A phenylalanine on a β-strand stood out in this site, where two heavy-chain loops of the starting antibody met on it. It belongs to the photolyase/cryptochrome alpha/beta domain of Escherichia coli deoxyribodipyrimidine photo-lyase, an enzyme that uses light to repair UV-damaged DNA. Every structure and outcome here was computed, and none was measured.

Target sequence: TTHLVWFRQDLRLHDNLALAAACRNSSARVLALYIATPRQWATHNMSPRQAELINAQLNGLQIALAEKGIPLLFREVDDFVASVEIVKQVCAENSVTHLFYNYQYEVNERARDVEVERALRNVVCEGFDDSVI

Starting antibody Fv: VH: QVQLQQSGPRLVRPSQTLSLTCAISGDSISNPFRKWSWIRQSPSRGLEWLGRTGSRGTRRNKYAVSVESRITVNPDTSRNQFTLQLNSVTPEDTALYYCARTNLEDYPLGVFDYWGQGTLVTVSS VL: QSALTQPASVSGSPGQSITISCTGTSSDDVFGKFVHWYQQHPDKAPKVLLYEVSKRPSGVSSRFSGSKSGNTASLTISGLQAEDQADYHCQSLDAQNRIVFGGGTKLTVL

Predicted complex (target, then binder):
């Protein structure tokens, strides 16, 4: 059994429902995934300071996850549509059985997540309402 | 110690709305690791899952295709309970109705570890 | 009609082993997810017996075991006892995380 935690905007260890669910009641192998979409960010006028903050969060997250034996896989694609294929590939390559993520509420992000759920035939997809964020 | 206590009418006329309530003790409907479902059972169709709600409103509710146009499942955090409303019932909706819990801390989605006592609902004129 | 097919009935004598099958459609979307099993005695709610094919909740006898090969999951009851007489239901998720149950199997202990 292999659990994959797909981090989006929730780049933290504590108070993370998806991460908690992936790590509980299991001797499962746990992996983490982050997908950068810099072209999509540029379209939404992301500042250099915002990009630096994300990079710092990712570095901190990677170190903290490594201390728990959880590798953080990085991928980069042009847009959300390409993200769906990356999630499929990572799940297939690692024999992922369960995918965990915290819901996002924007239209494009919801559409991406619906398409991921449709595309993953042999993976149980579990979303969490980590809504205070 | 977890108990799911069901209540509601046992006879409903065709075209009316079937309404059932599941009161929870020993657990909280607001727990984000819980999903709450309604399941019915009849001799002709066996066990049939109708729908589920989560901990925070109905935006992520999921319903069976066969009833999705007629069903609503609502959490009630103030009373620690959840309800089933099934509109426009016909005799085919006659069944034994159960409420059930999934605890995602212990089980994957779709495993029901606690069930209510069952409520036999007859739809007849 | 259920997307998961079970035999309507199975019988066995005390001490024997019996197997109840649960077969999905060839679509794989339903059977790509894990299979769970419930035991239901008369006039009682179902009780989870096995989850994720073969895992036993606390308190479930090791006489109950499960397996899956291709589109078929199997529940095996070894050392059959009178108290095992019950209905048995398999269950999975579809691609949209909706619940799908099998039609159920009545086990008679002779």
């Amino acid at each position: 059994t292999t659990h994959l935690v797909w981090f989006r905007q929730d780049l933290r260890l504590h108070d993370n429902l998806a991460l908690a669910a992936a790590c509980r009641n299991s001797s499962a192998r746990v992996l983490a995934l982050y997908i950068a979409t810099p072209r999509q960010w540029a379209t939404h006028n992301m500042s250099p300071r915002q990009a630096e903050l994300i990079n710092a969060q990712l570095n901190g997250l990677q170190i903290a996850l490594a201390e728990k034996g959880i590798p953080l896989l990085f991928r980069e694609v042009d847009d959300f549509v390409a993200s769906v294929e990356i999630v499929k590939q990572v799940c297939a390559e690692n024999s992922v059985t369960h995918l965990f993520y915290n819901y996002q509420y924007e239209v494009n992000e919801r559409a991406r997540d619906v398409e991921v759920e449709r595309a993953l035939r042999n993976v149980v997809c579990e979303g969490f309402d980590d809504s205070v964020i | 110690q977890v108990q799911l206590q069901q209540s509601g009418p046992r006879l409903v006329r065709p075209s009316q709305t079937l309404s059932l309530t599941c009161a929870i003790s020993g657990d909280s409907i607001s727990n984000p690791f819980r999903k709450w479902s309604w399941i019915r059972q009849s001799p002709s169709r066996g066990l049939e899952w109708l729908g589920r709600t989560g901990s925070r409103g109905t935006r992520r509710n999921k319903y069976a295709v066969s009833v999705e146009s007629r069903i609503t499942v609502n959490p009630d955090t103030s009373r620690n309970q959840f309800t089933l409303q099934l509109n426009s019932v016909t005799p085919e909706d006659t069944a034994l109705y159960y409420c059930a819990r999934t605890n995602l801390e212990d089980y994957p989605l779709g495993v029901f570890d606690y069930w209510g006592q069952g409520t036999l609902v007859t739809v007849s004129s | 009609q259920s997307a998961l097919t079970q035999p309507a009935s199975v019988s066995g004598s005390p001490g024997q082993s019996i197997t109840i099958s649960c077969t999905g459609t060839s679509s794989d979307d339903v059977f790509g997810k894990f299979v769970h099993w419930y035991q239901q005695h008369p006039d009682k709610a179902p009780k989870v017996l096995l989850y994720e094919v073969s895992k036993r909740p606390s308190g479930v006898s090791s006489r109950f075991s499960g397996s899956k090969s291709g589109n078929t999951a199997s529940l095996t009851i070894s050392g059959l006892q009178a108290e095992d007489q019950a209905d048995y239901h398999c269950q999975s998720l579809d691609a949209q995380n909706r619940i799908v149950f099998g039609g159920g199997t009545k086990l008679t202990v002779l």

Binder residues carry H: (heavy chain) or L: (light chain), and target residues have no prefix. Numbering runs sequentially along each chain.

In the starting model, that phenylalanine, F128, lay against H:L104 and H:F33, and the latter also covered the helix residues L17, A20 and A21. H:E105 formed a salt bridge with R24, while the light chain reached the strand residues H98, V124 and C125.

## Trial 1: H:R60W/H:L104N

With H:R60W in CDR-H2 and H:L104N in CDR-H3, the modelled interface deteriorated relative to the start. The arginine had rested against Y103 and the leucine against F128, but the variant could not be placed reliably on the target. A polar asparagine may be a poor partner for F128, or a rigid tryptophan may not fit where a flexible arginine did. The starting design remained the current lead.

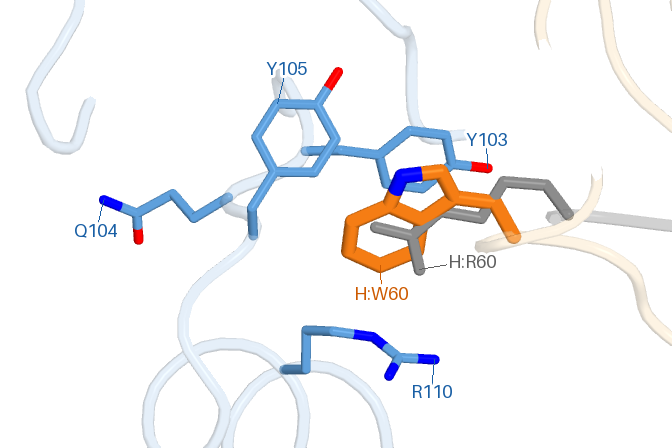
H:R60W with Y103, Q104, Y105 and R110, showing the old side chain in gray, the new one in orange and target residues in blue. These views use one predicted model apiece and draw its polar contacts as dashes; the text follows the consensus of the predictions, so the two can differ.

## Trial 2: H:K35R/H:E105D

H:K35R in CDR-H1 and H:E105D in CDR-H3 improved the modelled interface greatly, and both were carried forward. The lysine had only grazed G127, whereas arginine formed a salt bridge with E126 and a hydrogen bond to the G127 backbone. Its broad guanidinium group is well suited to serving a carboxylate and a carbonyl together.

The shorter aspartate kept the salt bridge with R24 and also packed against it. Elsewhere, H:S55 settled against F128 and D129 and bonded to the D129 backbone. Neither substitution was tested alone, so the gain belongs to the pair.

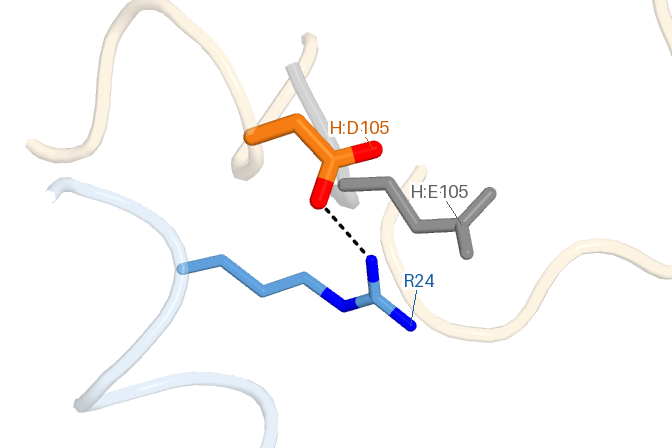
H:E105D beside target residue R24.

## Trial 3: L:N97Q

The modelled interface improved with L:N97Q in CDR-L3, which joined the current lead. The asparagine had bonded to the C125 backbone at the start, but by now it merely brushed E117 and V123. Glutamine packed against E117 and C125 and hydrogen-bonded to the backbones of V123 and C125. Its extra methylene probably brought the amide within comfortable reach of the target's main chain.

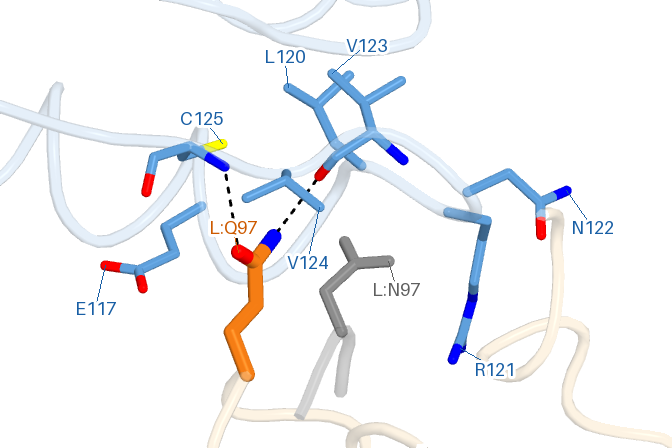
L:N97Q with E117 and the target stretch from L120 to C125.

## Trial 4: L:D28E

L:D28E in CDR-L1 left the modelled interface about the same and was not kept. Aspartate had formed a salt bridge with the loop residue R121, while glutamate found no lasting partner despite its identical charge. Meanwhile H:R59 paired with D129, and L:F31 packed against R121 and V123. Either these gains offset the loss, or the original bridge was worth little.

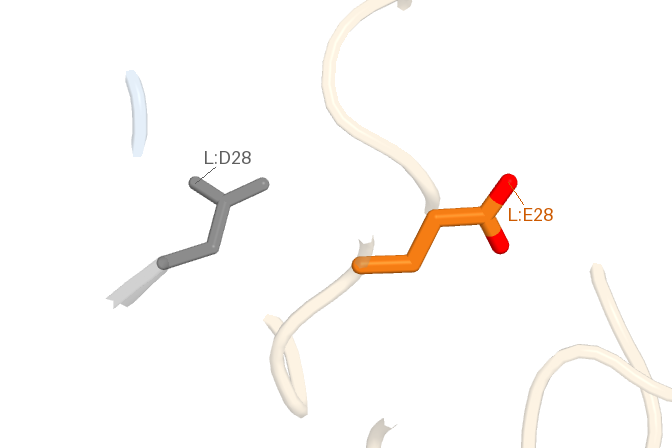
L:D28E, with the old binder laid onto the new pose and no target residue near enough to draw.

## Trial 5: H:G57S

H:G57S in CDR-H2 made no appreciable difference to the modelled interface, so the glycine stayed. Previously without a stable contact, this position gained a hydrogen bond from its backbone to D129. Packing also appeared between H:L104 and E126, L:D28 and R121, and L:F31 and L120, while H:F33 lost touch with R24. Added contacts did not by themselves make a better design.

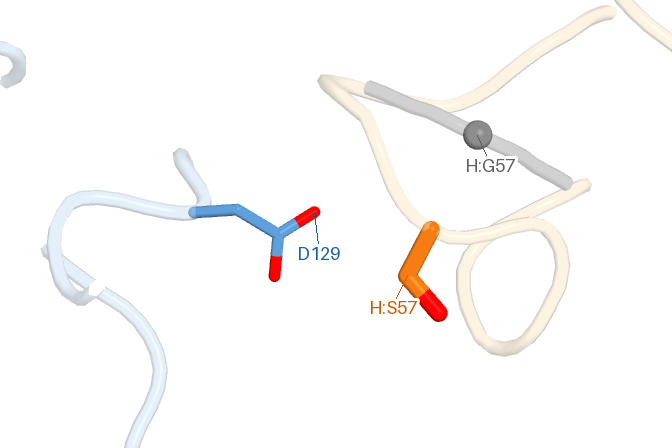
H:G57S next to target residue D129.

## Trial 6: L:V30Y/L:G32T

When CDR-L1 received L:V30Y/L:G32T, the modelled interface deteriorated, and the pair was dropped. Valine had skimmed R121 and N122, whereas tyrosine lay along N122, V123 and V124 and bonded to the V123 backbone. Threonine hydrogen-bonded to N122, as the glycine backbone had done.

These local contacts do not explain the decline. The cost may have arisen farther away, where H:F33 lost its packing with A20 and H:R59 approached the similarly charged R110.

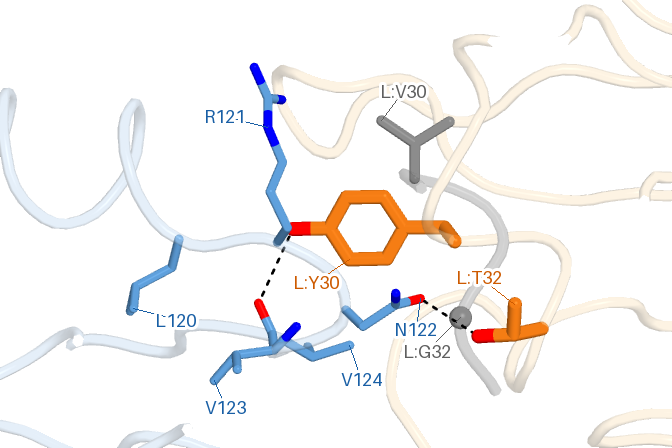
L:V30Y/L:G32T with the target stretch from L120 to V124.

## Trial 7: L:Q97M

L:Q97M made the modelled interface deteriorate sharply, and glutamine was retained. Its amide had been bonded to the V123 and C125 backbones, with packing against E117 and C125. The methionine variant gave no dependable pose. Methionine has a similar reach but its side chain cannot donate hydrogen bonds, which suggests that this position needed the amide as well as the length.

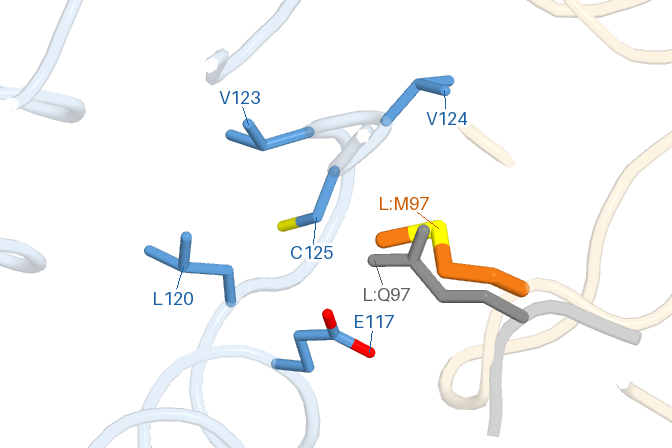
L:Q97M with E117, L120, V123, V124 and C125.

## Trial 8: L:D28W/L:D29L

After L:D28W/L:D29L in CDR-L1, the modelled interface was neither better nor worse, and the current lead stood. The salt bridge from L:D28 to R121 disappeared, along with the faint contacts of L:D29 with R121 and N122. Neither hydrophobic replacement engaged the target steadily. The acids therefore seemed dispensable, although the binder took a different pose, which makes the comparison less direct.

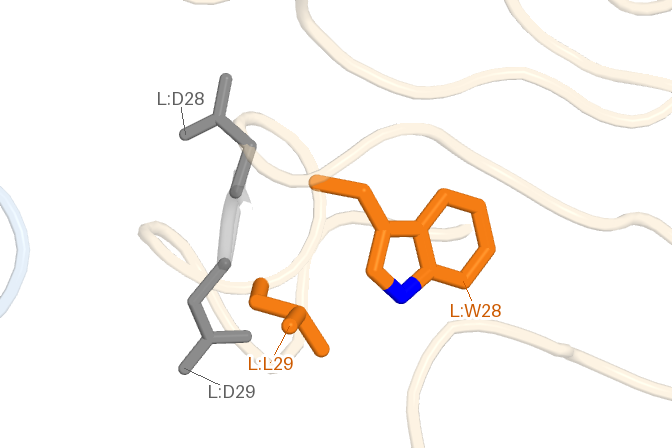
L:D28W/L:D29L, with the old binder laid onto the new pose and no target residue within drawing distance.

## Trial 9: H:G54I/L:K33D

H:G54I in CDR-H2 together with L:K33D in CDR-L1 improved the modelled interface slightly, enough to become the current lead. Neither old residue had held a steady contact. Isoleucine now packed against Y103, and aspartate lightly touched T97. Hydrophobic cover for the tyrosine is a plausible benefit, but it was not isolated.

Elsewhere, H:L104 gained packing with E126 and L:F31 with V123, while H:S55 lost its hold on F128 and the D129 backbone. H:F33 also left A20 and H:R59 neared R110, as in trial 6, so those shifts alone were unlikely to explain that earlier decline.

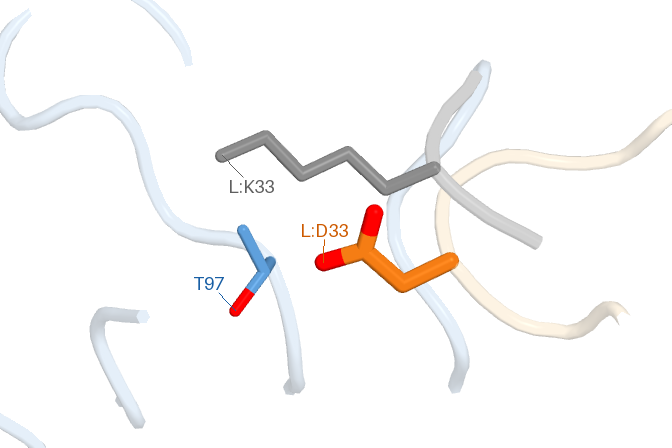
L:K33D near target residue T97.

## Trial 10: L:G32I

With L:G32I in CDR-L1, the modelled interface improved, and the substitution was kept. Both glycine and isoleucine bonded to N122 through their backbone, so the differences lay elsewhere. The L:D33 backbone gained a bond to N122, L:F31 packed against R121, and H:R56 bonded to the D129 backbone. Packing was lost between H:L109 and H98 and between L:F31 and V124.

Isoleucine may have steadied a useful loop shape. Threonine is also β-branched, however, and came with a decline when paired with L:V30Y, so replacing this glycine was no guarantee of a gain.

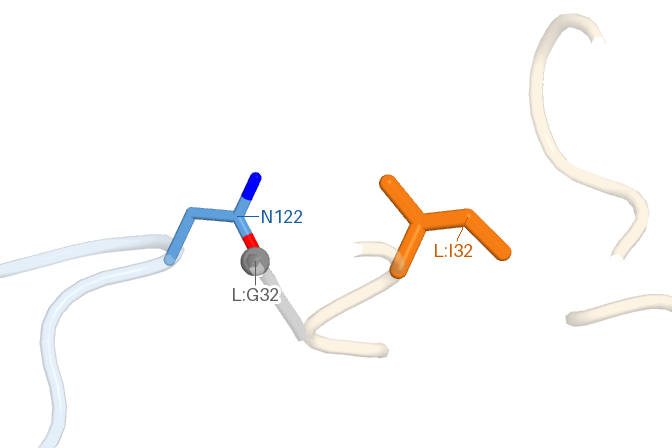
L:G32I beside N122, with the old binder laid onto the new pose.

## Trial 11: H:L109S

H:L109S in CDR-H3 improved the modelled interface and entered the current lead. Leucine had leaned on V124 and E126, while serine made a hydrogen bond to E126. A small hydroxyl probably suited this spot because it can help satisfy a carboxylate, which a hydrocarbon side chain only screens from water.

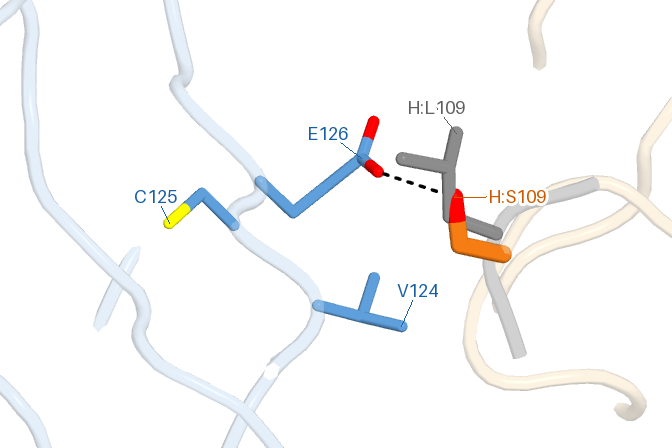
H:L109S with V124, C125 and E126.

## Trial 12: L:D28G

The modelled interface held level with L:D28G, which was not adopted. By this stage the aspartate only skirted R121, and glycine did likewise. Among the surrounding shifts, H:S109 and L:L93 gained packing with V124, while L:D33 lost a hydrogen bond to N122 and H:F33 parted from R24. Along with the glutamate and tryptophan variants, this suggested that the side chain at L:28 mattered little.

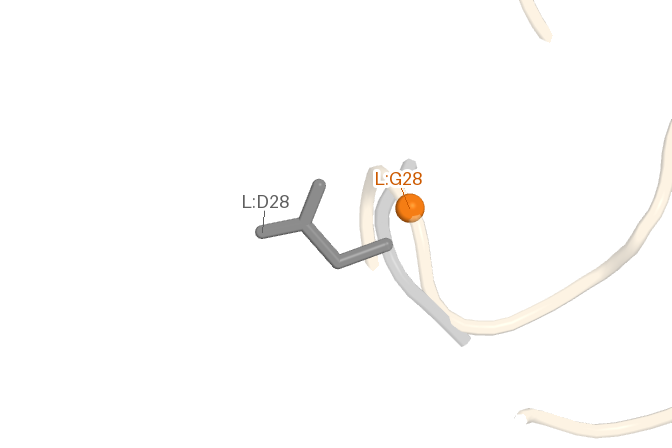
L:D28G, with no target residue close enough to appear.

## Trial 13: L:K55Q

L:K55Q in CDR-L2 had no clear effect on the modelled interface, and the lysine stayed. It had made only glancing contact with T1, and glutamine made none that persisted. H:R56 lost a bond to the D129 backbone and gained one to S131, while the H:D105 backbone bonded to N25. Position L:55 was probably too peripheral for its charge to count.

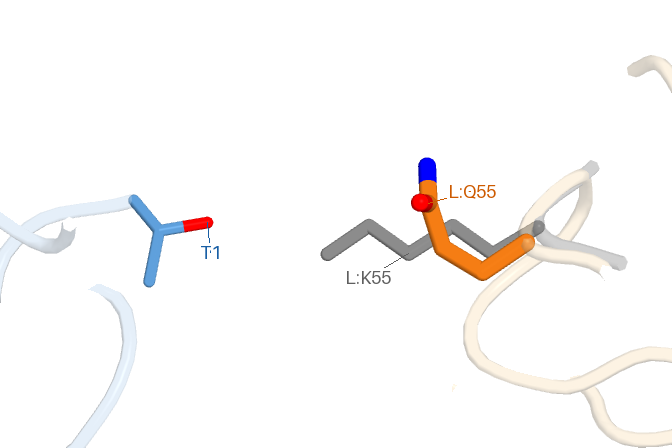
L:K55Q near target residue T1.

## Trial 14: L:F31R/L:Q97N

Combining L:F31R in CDR-L1 with L:Q97N in CDR-L3 caused the modelled interface to deteriorate severely, and neither was kept. Phenylalanine had packed along R121, N122 and V123. Arginine still lay against R121 and bonded to the backbones of L120, R121 and V123. Asparagine lost glutamine's bonds to the V123 and C125 backbones, leaving only faint contacts.

In the heavy chain, H:R35 lost its salt bridge with E126, and H:F33 withdrew from A20 and R24. Trial 3 suggests that the shorter amide bore part of the cost, but the arginine's share is unknown.

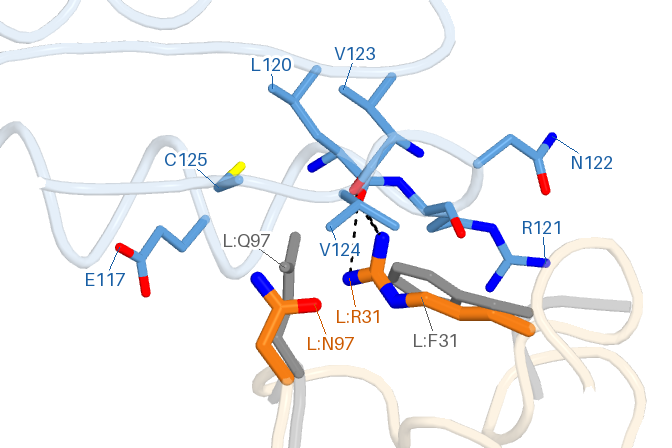
L:F31R/L:Q97N with E117 and the target stretch from L120 to C125.

## The resulting design and the target's preferences

The best design overall came from trial 11 and carried H:K35R/H:G54I/H:E105D/H:L109S with L:G32I/L:K33D/L:N97Q. Its modelled interface was greatly improved over the start and was predicted with confidence.

Final sequence: VH: QVQLQQSGPRLVRPSQTLSLTCAISGDSISNPFRRWSWIRQSPSRGLEWLGRTISRGTRRNKYAVSVESRITVNPDTSRNQFTLQLNSVTPEDTALYYCARTNLDDYPSGVFDYWGQGTLVTVSS VL: QSALTQPASVSGSPGQSITISCTGTSSDDVFIDFVHWYQQHPDKAPKVLLYEVSKRPSGVSSRFSGSKSGNTASLTISGLQAEDQADYHCQSLDAQQRIVFGGGTKLTVL

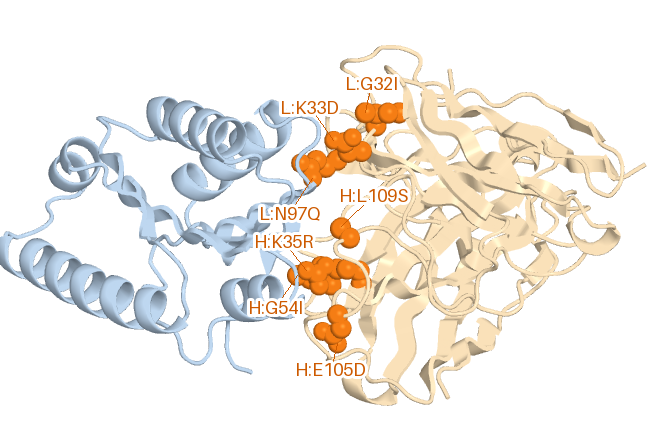
The whole final complex, with the target in pale blue, the binder in pale orange and the side chains that differ from the start as orange spheres.

The predictions favored polar partners of suitable length along the target stretch from V123 to G127. The clearest cases were glutamine at L:97 for the V123 and C125 backbones and serine at H:109 for E126. Arginine at H:35, facing E126 and G127, was favored jointly with aspartate at H:105, facing R24.

Around these, the preferred model used aromatic and aliphatic side chains: H:F33 over the L17 helix and F128, H:L104 on F128, H:I54 on Y103, L:F31 along R121 to V123, and L:F34 against H98 and V124. Most of these were not tested individually. Isoleucine was preferred to glycine at L:32, apparently for indirect reasons, while L:28, L:55 and H:57 offered no gain with the residues tried.

The predictions argued against shortening the side chain at L:97 or removing its amide, and against the combinations H:R60W/H:L104N, L:V30Y/L:G32T and L:F31R/L:Q97N. They favored judging each substitution across the whole interface, since new local hydrogen bonds also appeared in designs that fared worse.